The target is the 3-isopropylmalate dehydratase small subunit from Pyrococcus horikoshii.

Target sequence: MITTGKVWKFGDDISTDEITPGRYNLTKDPKELAKIAFIEVRPDFARNVRPGDVVVAGKNFGIGSSRESAALALKALGIAGVIAESFGRIFYRNAINIGIPLLLGKTEGLKDGDLVTVNWETGEVRKGDEILMFEPLEDFLLEIVREGGILEYIRRRGDLCIR

Starting nanobody, numbered sequentially along the chain: QLQLVETGGGLVKPGGSLRLSCVVSGFPAFIYSFAWVRQAPGKELEWVSTILGLYDITYYEDSVRGRFTISTDNAKNTLYLQMSSLKPEDTAVYYCARQYRDRSTGTYTFDPWGQGTQVTVSS

This is the structural model for those sequences.
């Protein structure tokens, strides 16, 4: 799982309401959720993001409510994955459940607008000649993401059992 | 870096109960899988129990099934082993460790380890 795209950099404590604000969130339609992604904190995001781009943030990305709309919106926009210093647990699970890969680590070395090549399996992020290393997903979580999410994983394997 | 510290060991009588704690620091515990592994004096390491992160799926060695319970408390970033119906053969140093699958060998590997906590079951 290797992708190339631009970095969209955010700060600390990005809530699920900041990702998909409740007052704009009138439906679970992924296409409509994509249009409101970050609309209040980064209004140019939904218009300019390209499939394969990467969300990069600081501490506590995706804190707040249990609504899955934040992960669905990012998936619908074709976000390759999220790199953050840490994540809210519910967002982390929602992202994995729908096949969004995640990396953990300090993000100071990644700047807004950087062009990066990310290996989501190894945690290697290439920025020009520079290589940054992040903590990748544990192996069975990576398999869930590789299958496209928890439902596809269960359909192919029969249950959530690892060997 | 990921660090593990066990506490809660001690001396208990046969049939007694004890809860071991493993405080996880450096990363949220829910992103990893963890195991309890024990070593009796002069014996090899013995796997006791595993919990898979995020989904909290648990596995137990046959000799402890029904007596031991592995769990996590994400608010405290802490892993537990609740031990009941303790027997003298449960006497060991108990370690918590991060468990992961080595992709090159297909086997489970434990790294890092805590320092261990002594459990002694004696009358």
């Amino acid at each position: 799982m290797i992708t190339t795209g631009k970095v969209w950099k955010f700060g600390d404590d990005i809530s699920t309401d900041e990702i998909t604000p409740g007052r704009y969130n009138l439906t679970k339609d992924p296409k409509e959720l994509a249009k409101i992604a970050f609309i209040e904190v980064r209004p140019d995001f939904a218009r300019n993001v390209r499939p394969g781009d990467v969300v990069v943030a600081g501490k506590n990305f995706g804190i707040g409510s249990s609504r899955e709309s934040a992960a669905l919106a990012l998936k619908a926009l074709g976000i390759a994955g999220v790199i953050a210093e840490s994540f809210g647990r519910i967002f982390y699970r929602n992202a994995i459940n729908i096949g969004i890969p995640l990396l953990l680590g300090k993000t100071e070395g990644l700047k807004d607008g950087d062009l990066v090549t990310v290996n989501w399996e190894t945690g290697e992020v290439r920025k020009g000649d520079e290589i940054l290393m992040f903590e990748p997903l544990e192996d069975f979580l990576l398999e869930i993401v590789r299958e496209g999410g928890i439902l596809e994983y269960i359909r192919r394997r029969g249950d959530l059992c690892i060997r | 870096q990921l660090q593990l510290v066990e506490t809660g060991g001690g001396l208990v009588k046969p049939g007694g109960s004890l809860r071991l704690s493993c405080v996880v620091s450096g990363f949220p515990a829910f992103i990893y899988s963890f195991a309890w592994v024990r070593q009796a004096p002069g014996k090899e390491l013995e796997w006791v129990s595993t919990i898979l992160g995020l989904y909290d799926i648990t596995y137990y060695e046959d000799s402890v099934r029904g007596r031991f319970t592995i769990s996590t408390d994400n608010a405290k970033n802490t892993l537990y082993l609740q031990m009941s119906s303790l027997k003298p053969e449960d006497t060991a140093v108990y370690y918590c460790a991060r468990q992961y699958r080595d992709r090159s060998t297909g086997t489970y590997t434990f790294d890092p380890w805590g320092q261990g906590t002594q459990v002694t079951v004696s009358s």

All structures and binding outcomes here were predicted by computer, not measured.

The first variant changed the binder's Ile31 to Val in CDR1, and predicted binding stayed about the same. Isoleucine had rested against the target's Tyr92 and Leu104, while valine, one carbon smaller, reached only Tyr92. Elsewhere, some contacts formed and others dropped away. The smaller hydrophobic side chain seemed adequate, but the starting design was kept.

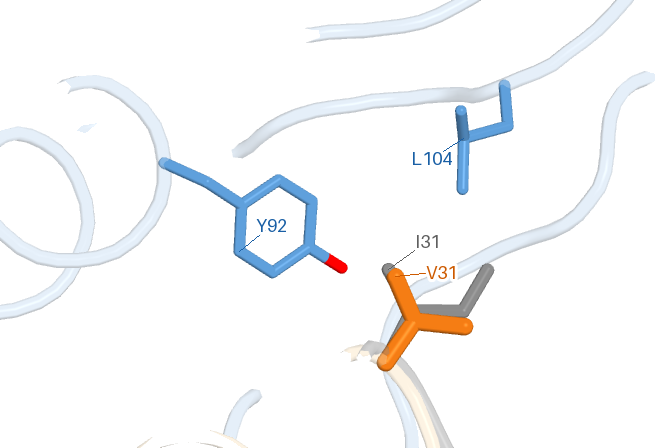
Ile31 to Val, with the old side chain in gray, the new one in orange and the target's Tyr92 and Leu104 in blue. In every panel, a dashed line is a polar contact in that particular model; the discussion ignores those that don't recur across predictions.

Ser33 to Phe, also in CDR1, made little difference to predicted binding and was set aside. Serine had hydrogen-bonded to the target's Glu138 through both backbone and side chain. Phenylalanine instead lay against Glu138, Phe140 and Ile162, so the added packing may have roughly repaid the lost bonds.

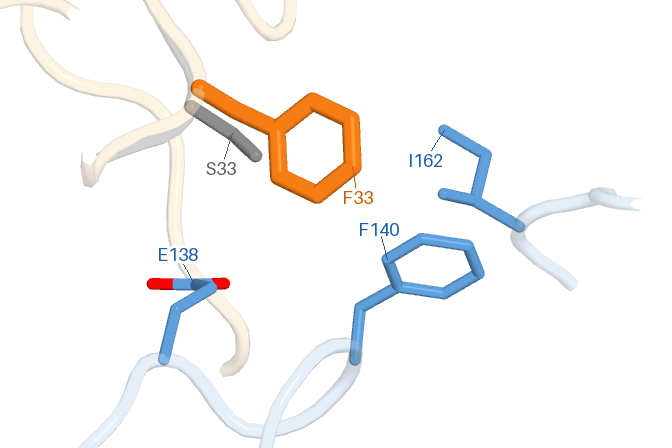
Ser33 to Phe, beside the target's Glu138, Phe140 and Ile162.

The next variant combined Tyr55 to Trp and Ile57 to Val in CDR2 with Arg103 to Glu in CDR3, and predicted binding was far weaker. Tyr55 had nestled among the target's Arg93, Phe140, Leu141, Ile144 and Leu160 while hydrogen-bonding to Asn97. The binder's Ile57 had touched Leu160, and its Arg103 had formed a salt bridge with the target's Asp139. The variant could not be placed reliably on the target, and no single mutation could be blamed.

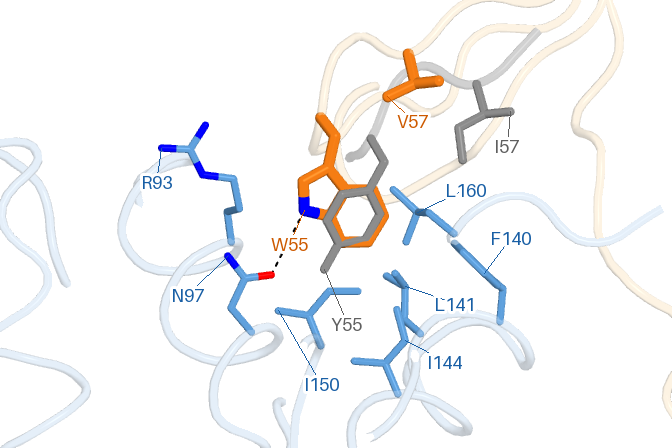
Tyr55 to Trp and Ile57 to Val, with target residues including Arg93, Asn97, Phe140 and Leu160.

Ile31 to Val and Tyr32 to Leu in CDR1, together with Leu52 to Gln in CDR2, gave stronger predicted binding. Val31 touched both Tyr92 and Leu104 on the target. Leu32 gave up tyrosine's hydrogen bond to the target's Glu135 and only grazed Glu138. At position 52, leucine had leaned on the target's Phe140 and Ile162, whereas glutamine kept Phe140 and added a hydrogen bond to Glu138. That bond was a plausible source of the gain, though the mutations came as a set. All three were carried forward.

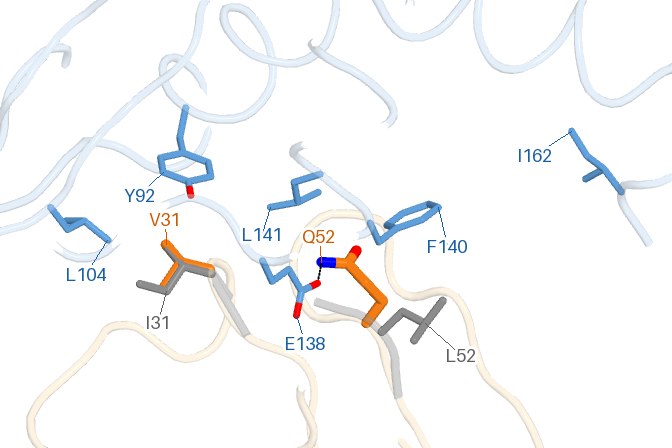
Ile31 to Val and Leu52 to Gln, with target residues including Tyr92, Leu104, Glu138 and Phe140.

On this new background, Leu54 to Trp in CDR2 was expected to hurt badly. Leucine had fitted among the target's Tyr92, Arg93, Ile96 and Leu141, and with tryptophan no dependable binding arrangement emerged. The double ring was probably too bulky for that space.

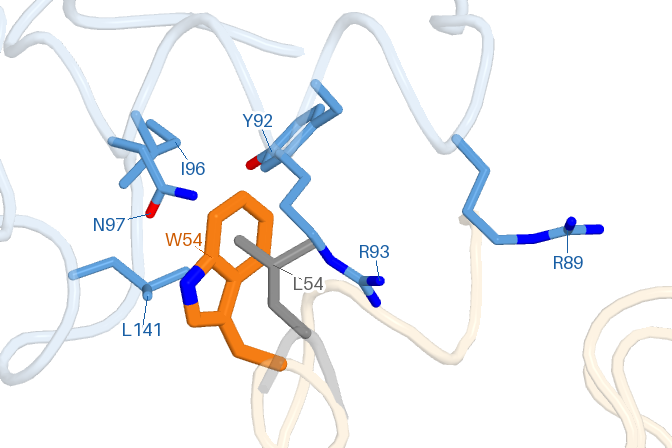
Leu54 to Trp, with target residues including Tyr92, Arg93, Ile96 and Leu141.

Predicted binding also fell steeply with Val31 to Pro in CDR1. Proline held on to the target's Tyr92 but lost Leu104. The first variant had lost that same contact harmlessly, so contacts alone did not explain the drop. Proline's constrained backbone and missing amide hydrogen may have disturbed the loop.

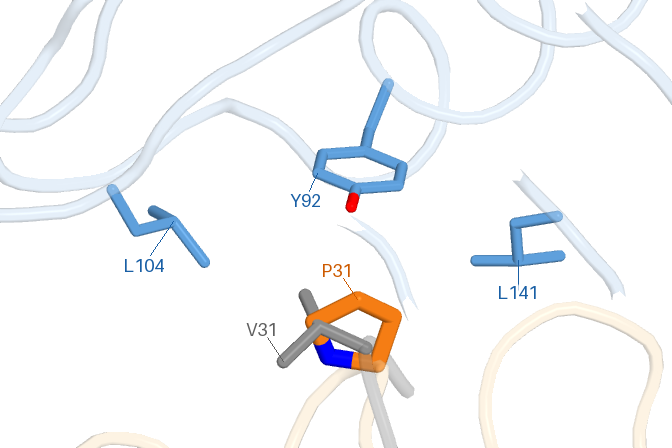
Val31 to Pro, near the target's Tyr92, Leu104 and Leu141.

Changing Leu54 to Tyr in CDR2 left predicted binding far weaker than in the best design so far. Leucine's fit against the target's Tyr92, Arg93, Ile96 and Leu141 again gave way to an uncertain placement. Together with the tryptophan result, this suggested a hollow sized for a compact aliphatic group.

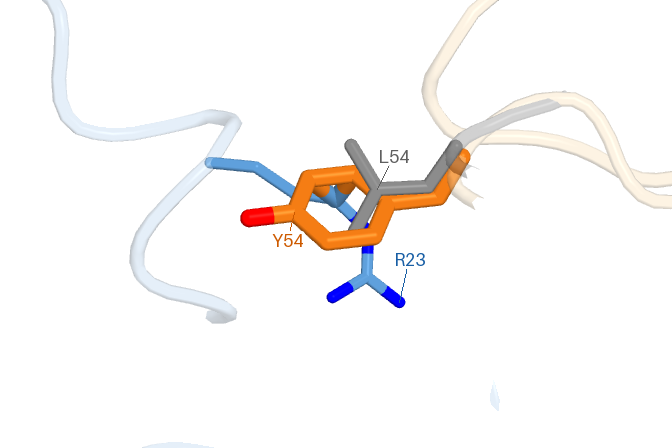
Leu54 to Tyr, with the earlier binder overlaid on the new pose and the target's Arg23 drawn.

With Tyr55 to Asp in CDR2, predicted binding was much weaker. Tyrosine had contacted the target's Arg93, Phe140, Leu141, Ile144 and Ile150 and hydrogen-bonded to Asn97, while the variant yielded no trustworthy complex. A short, charged aspartate would probably leave this largely hydrophobic pocket unfilled and be costly to bury.

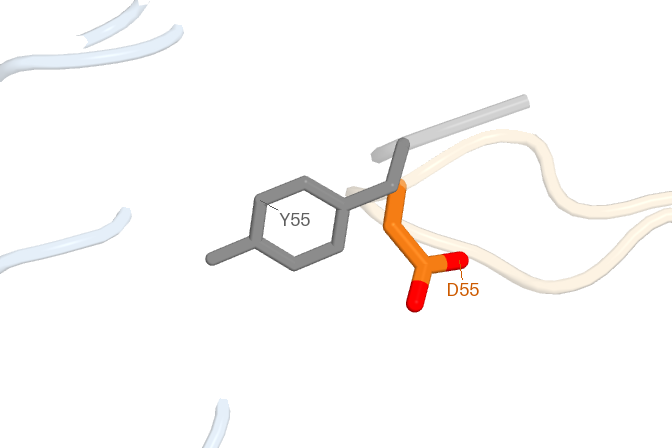
Tyr55 to Asp, with the earlier binder overlaid on the new pose and no target residue near enough to draw.

Phe34 to Trp in CDR1 was expected to help slightly, and it joined the best design so far. Neither residue made a lasting contact with the target, so the interface offered no explanation. The larger ring might have supported the binding loops from within the nanobody.

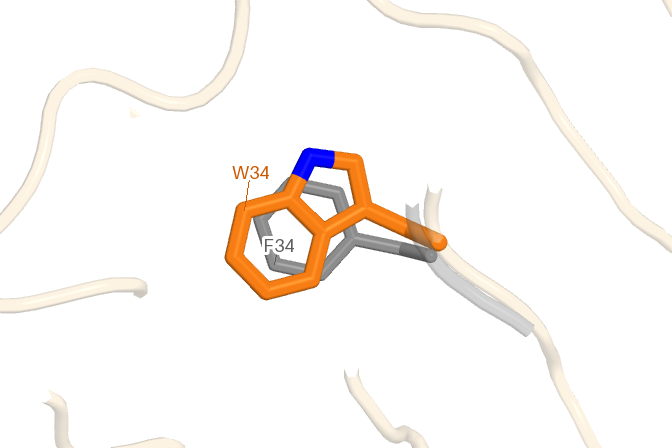
Phe34 to Trp, with no target residue close enough to show.

Val31 to Asp in CDR1 sharply weakened predicted binding. Valine had sat against the target's Tyr92 and Leu104, and with aspartate the binder's position became uncertain. Since isoleucine and valine had both been tolerated, the likely problem was putting a charge against a hydrophobic patch.

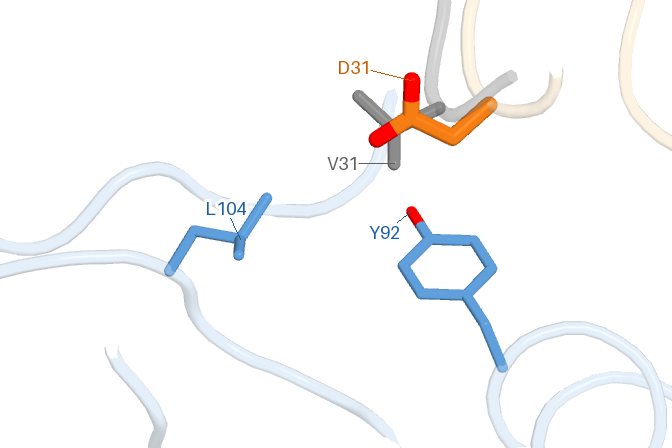
Val31 to Asp, beside the target's Tyr92 and Leu104.

Predicted binding became slightly stronger with Asp56 to Glu in CDR2, and the mutation was kept. Aspartate had formed a salt bridge with the target's Arg89, yet the longer glutamate had no consistent partner. Meanwhile, the binder's Tyr59 gained a contact with the target's Cys161. A small adjustment of the loop may have outweighed the lost bridge.

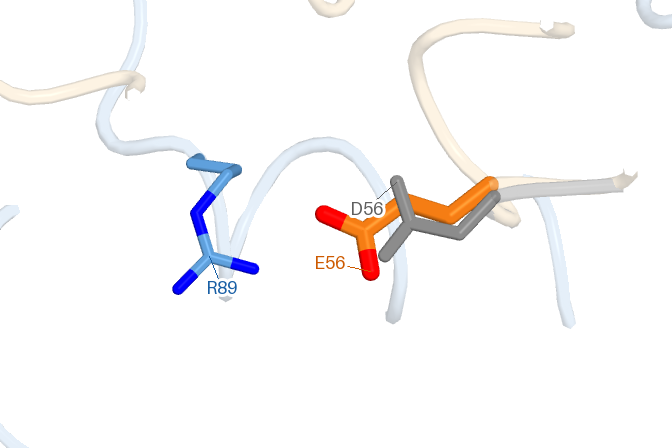
Asp56 to Glu, shown with the target's Arg89.

Thr107 to Glu in CDR3 was expected neither to help nor to hurt appreciably. Neither side chain engaged the target steadily, so the new charge presumably had little to act on. Threonine stayed.

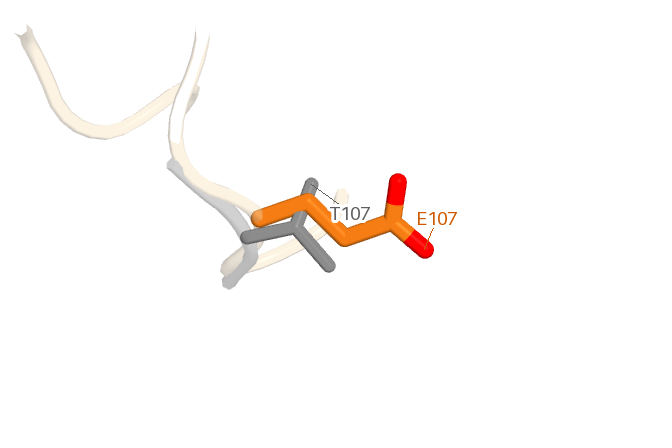
Thr107 to Glu, with no target residue within drawing range.

Nearby in CDR3, Thr109 to Lys brought a slight gain in predicted binding and was carried forward. Like threonine, lysine had no persistent contact with the target, which left the small improvement unexplained.

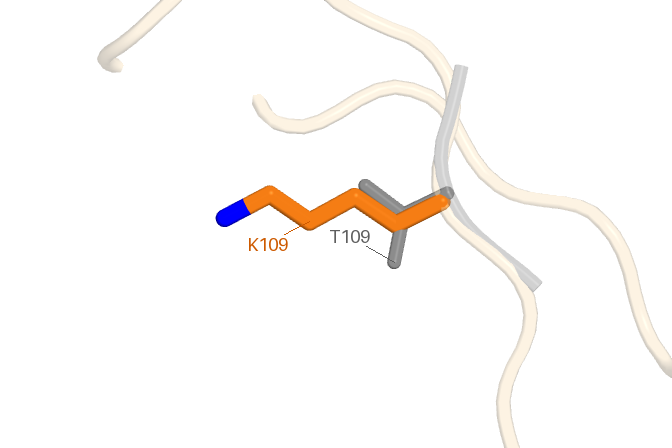
Thr109 to Lys, with no target residue close enough to appear.

Leu32 to Tyr, restoring the original CDR1 residue, strengthened predicted binding and was adopted. Where leucine had merely brushed the target's Glu138, tyrosine lay against Glu135 and hydrogen-bonded to it, probably thanks to its longer reach and hydroxyl group. This suggested that the earlier trio of Val31, Leu32 and Gln52 had gained despite the leucine. Gln52 was the likeliest contributor, although it was never tested alone.

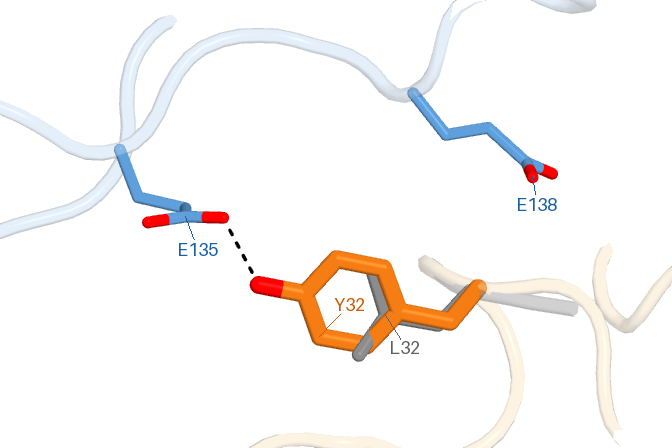
Leu32 to Tyr, with the target's Glu135 and Glu138.

Arg103 to Asp in CDR3 was expected to hurt and was not kept. Arginine had packed against the target's Asp139 and formed a salt bridge with it, despite lying near the target's positive Arg146. Aspartate replaced that bridge with a like charge beside Asp139, probably turning attraction into repulsion. The binder's Leu54 and Tyr55 also lost touch with the target's Ile96 and Ile150, respectively.

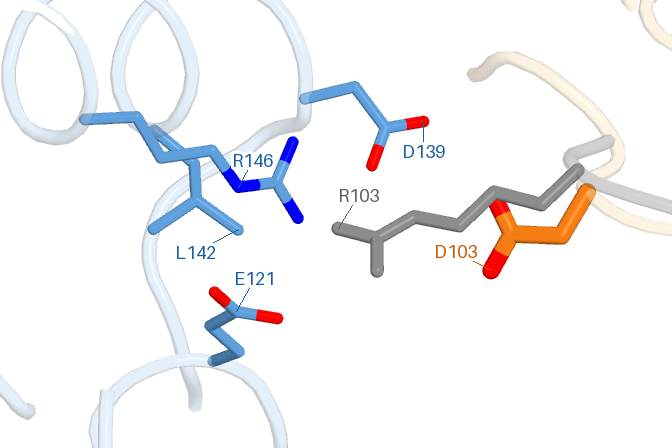
Arg103 to Asp, with the target's Glu121, Asp139, Leu142 and Arg146.

The best design overall carried Ile31 to Val, Phe34 to Trp, Leu52 to Gln, Asp56 to Glu and Thr109 to Lys. Its predicted binding was far stronger than the starting nanobody's, and its interface was modelled with confidence.

Final sequence: QLQLVETGGGLVKPGGSLRLSCVVSGFPAFVYSWAWVRQAPGKELEWVSTIQGLYEITYYEDSVRGRFTISTDNAKNTLYLQMSSLKPEDTAVYYCARQYRDRSTGTYKFDPWGQGTQVTVSS

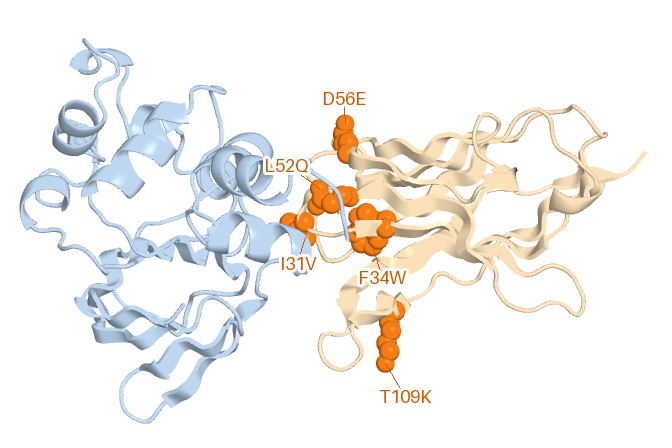
The final complex, with the target in pale blue, the binder in pale orange and side chains that differ from the start as orange spheres.

Against this target, the predictions favored a closely fitted hydrophobic center in CDR2. That meant a compact leucine at binder position 54, against the target's Tyr92, Ile96 and Leu141, and a tyrosine at 55, filling the pocket around Phe140 and Ile144 while bonding to Asn97. In CDR1, valine or isoleucine at 31 suited the target's Tyr92 and Leu104 patch.

Around that center, they favored partners for the target's acidic residues: the binder's Tyr32 for Glu135, Gln52 for Glu138 and positively charged Arg103 for Asp139. Position 33 accepted either serine's hydrogen bonds or phenylalanine's packing, and Trp34, Glu56 and Lys109 added small predicted gains without steady target contacts. The changes to avoid, by these predictions, were large aromatics at 54, proline at 31, and aspartate at 31, 55 or 103.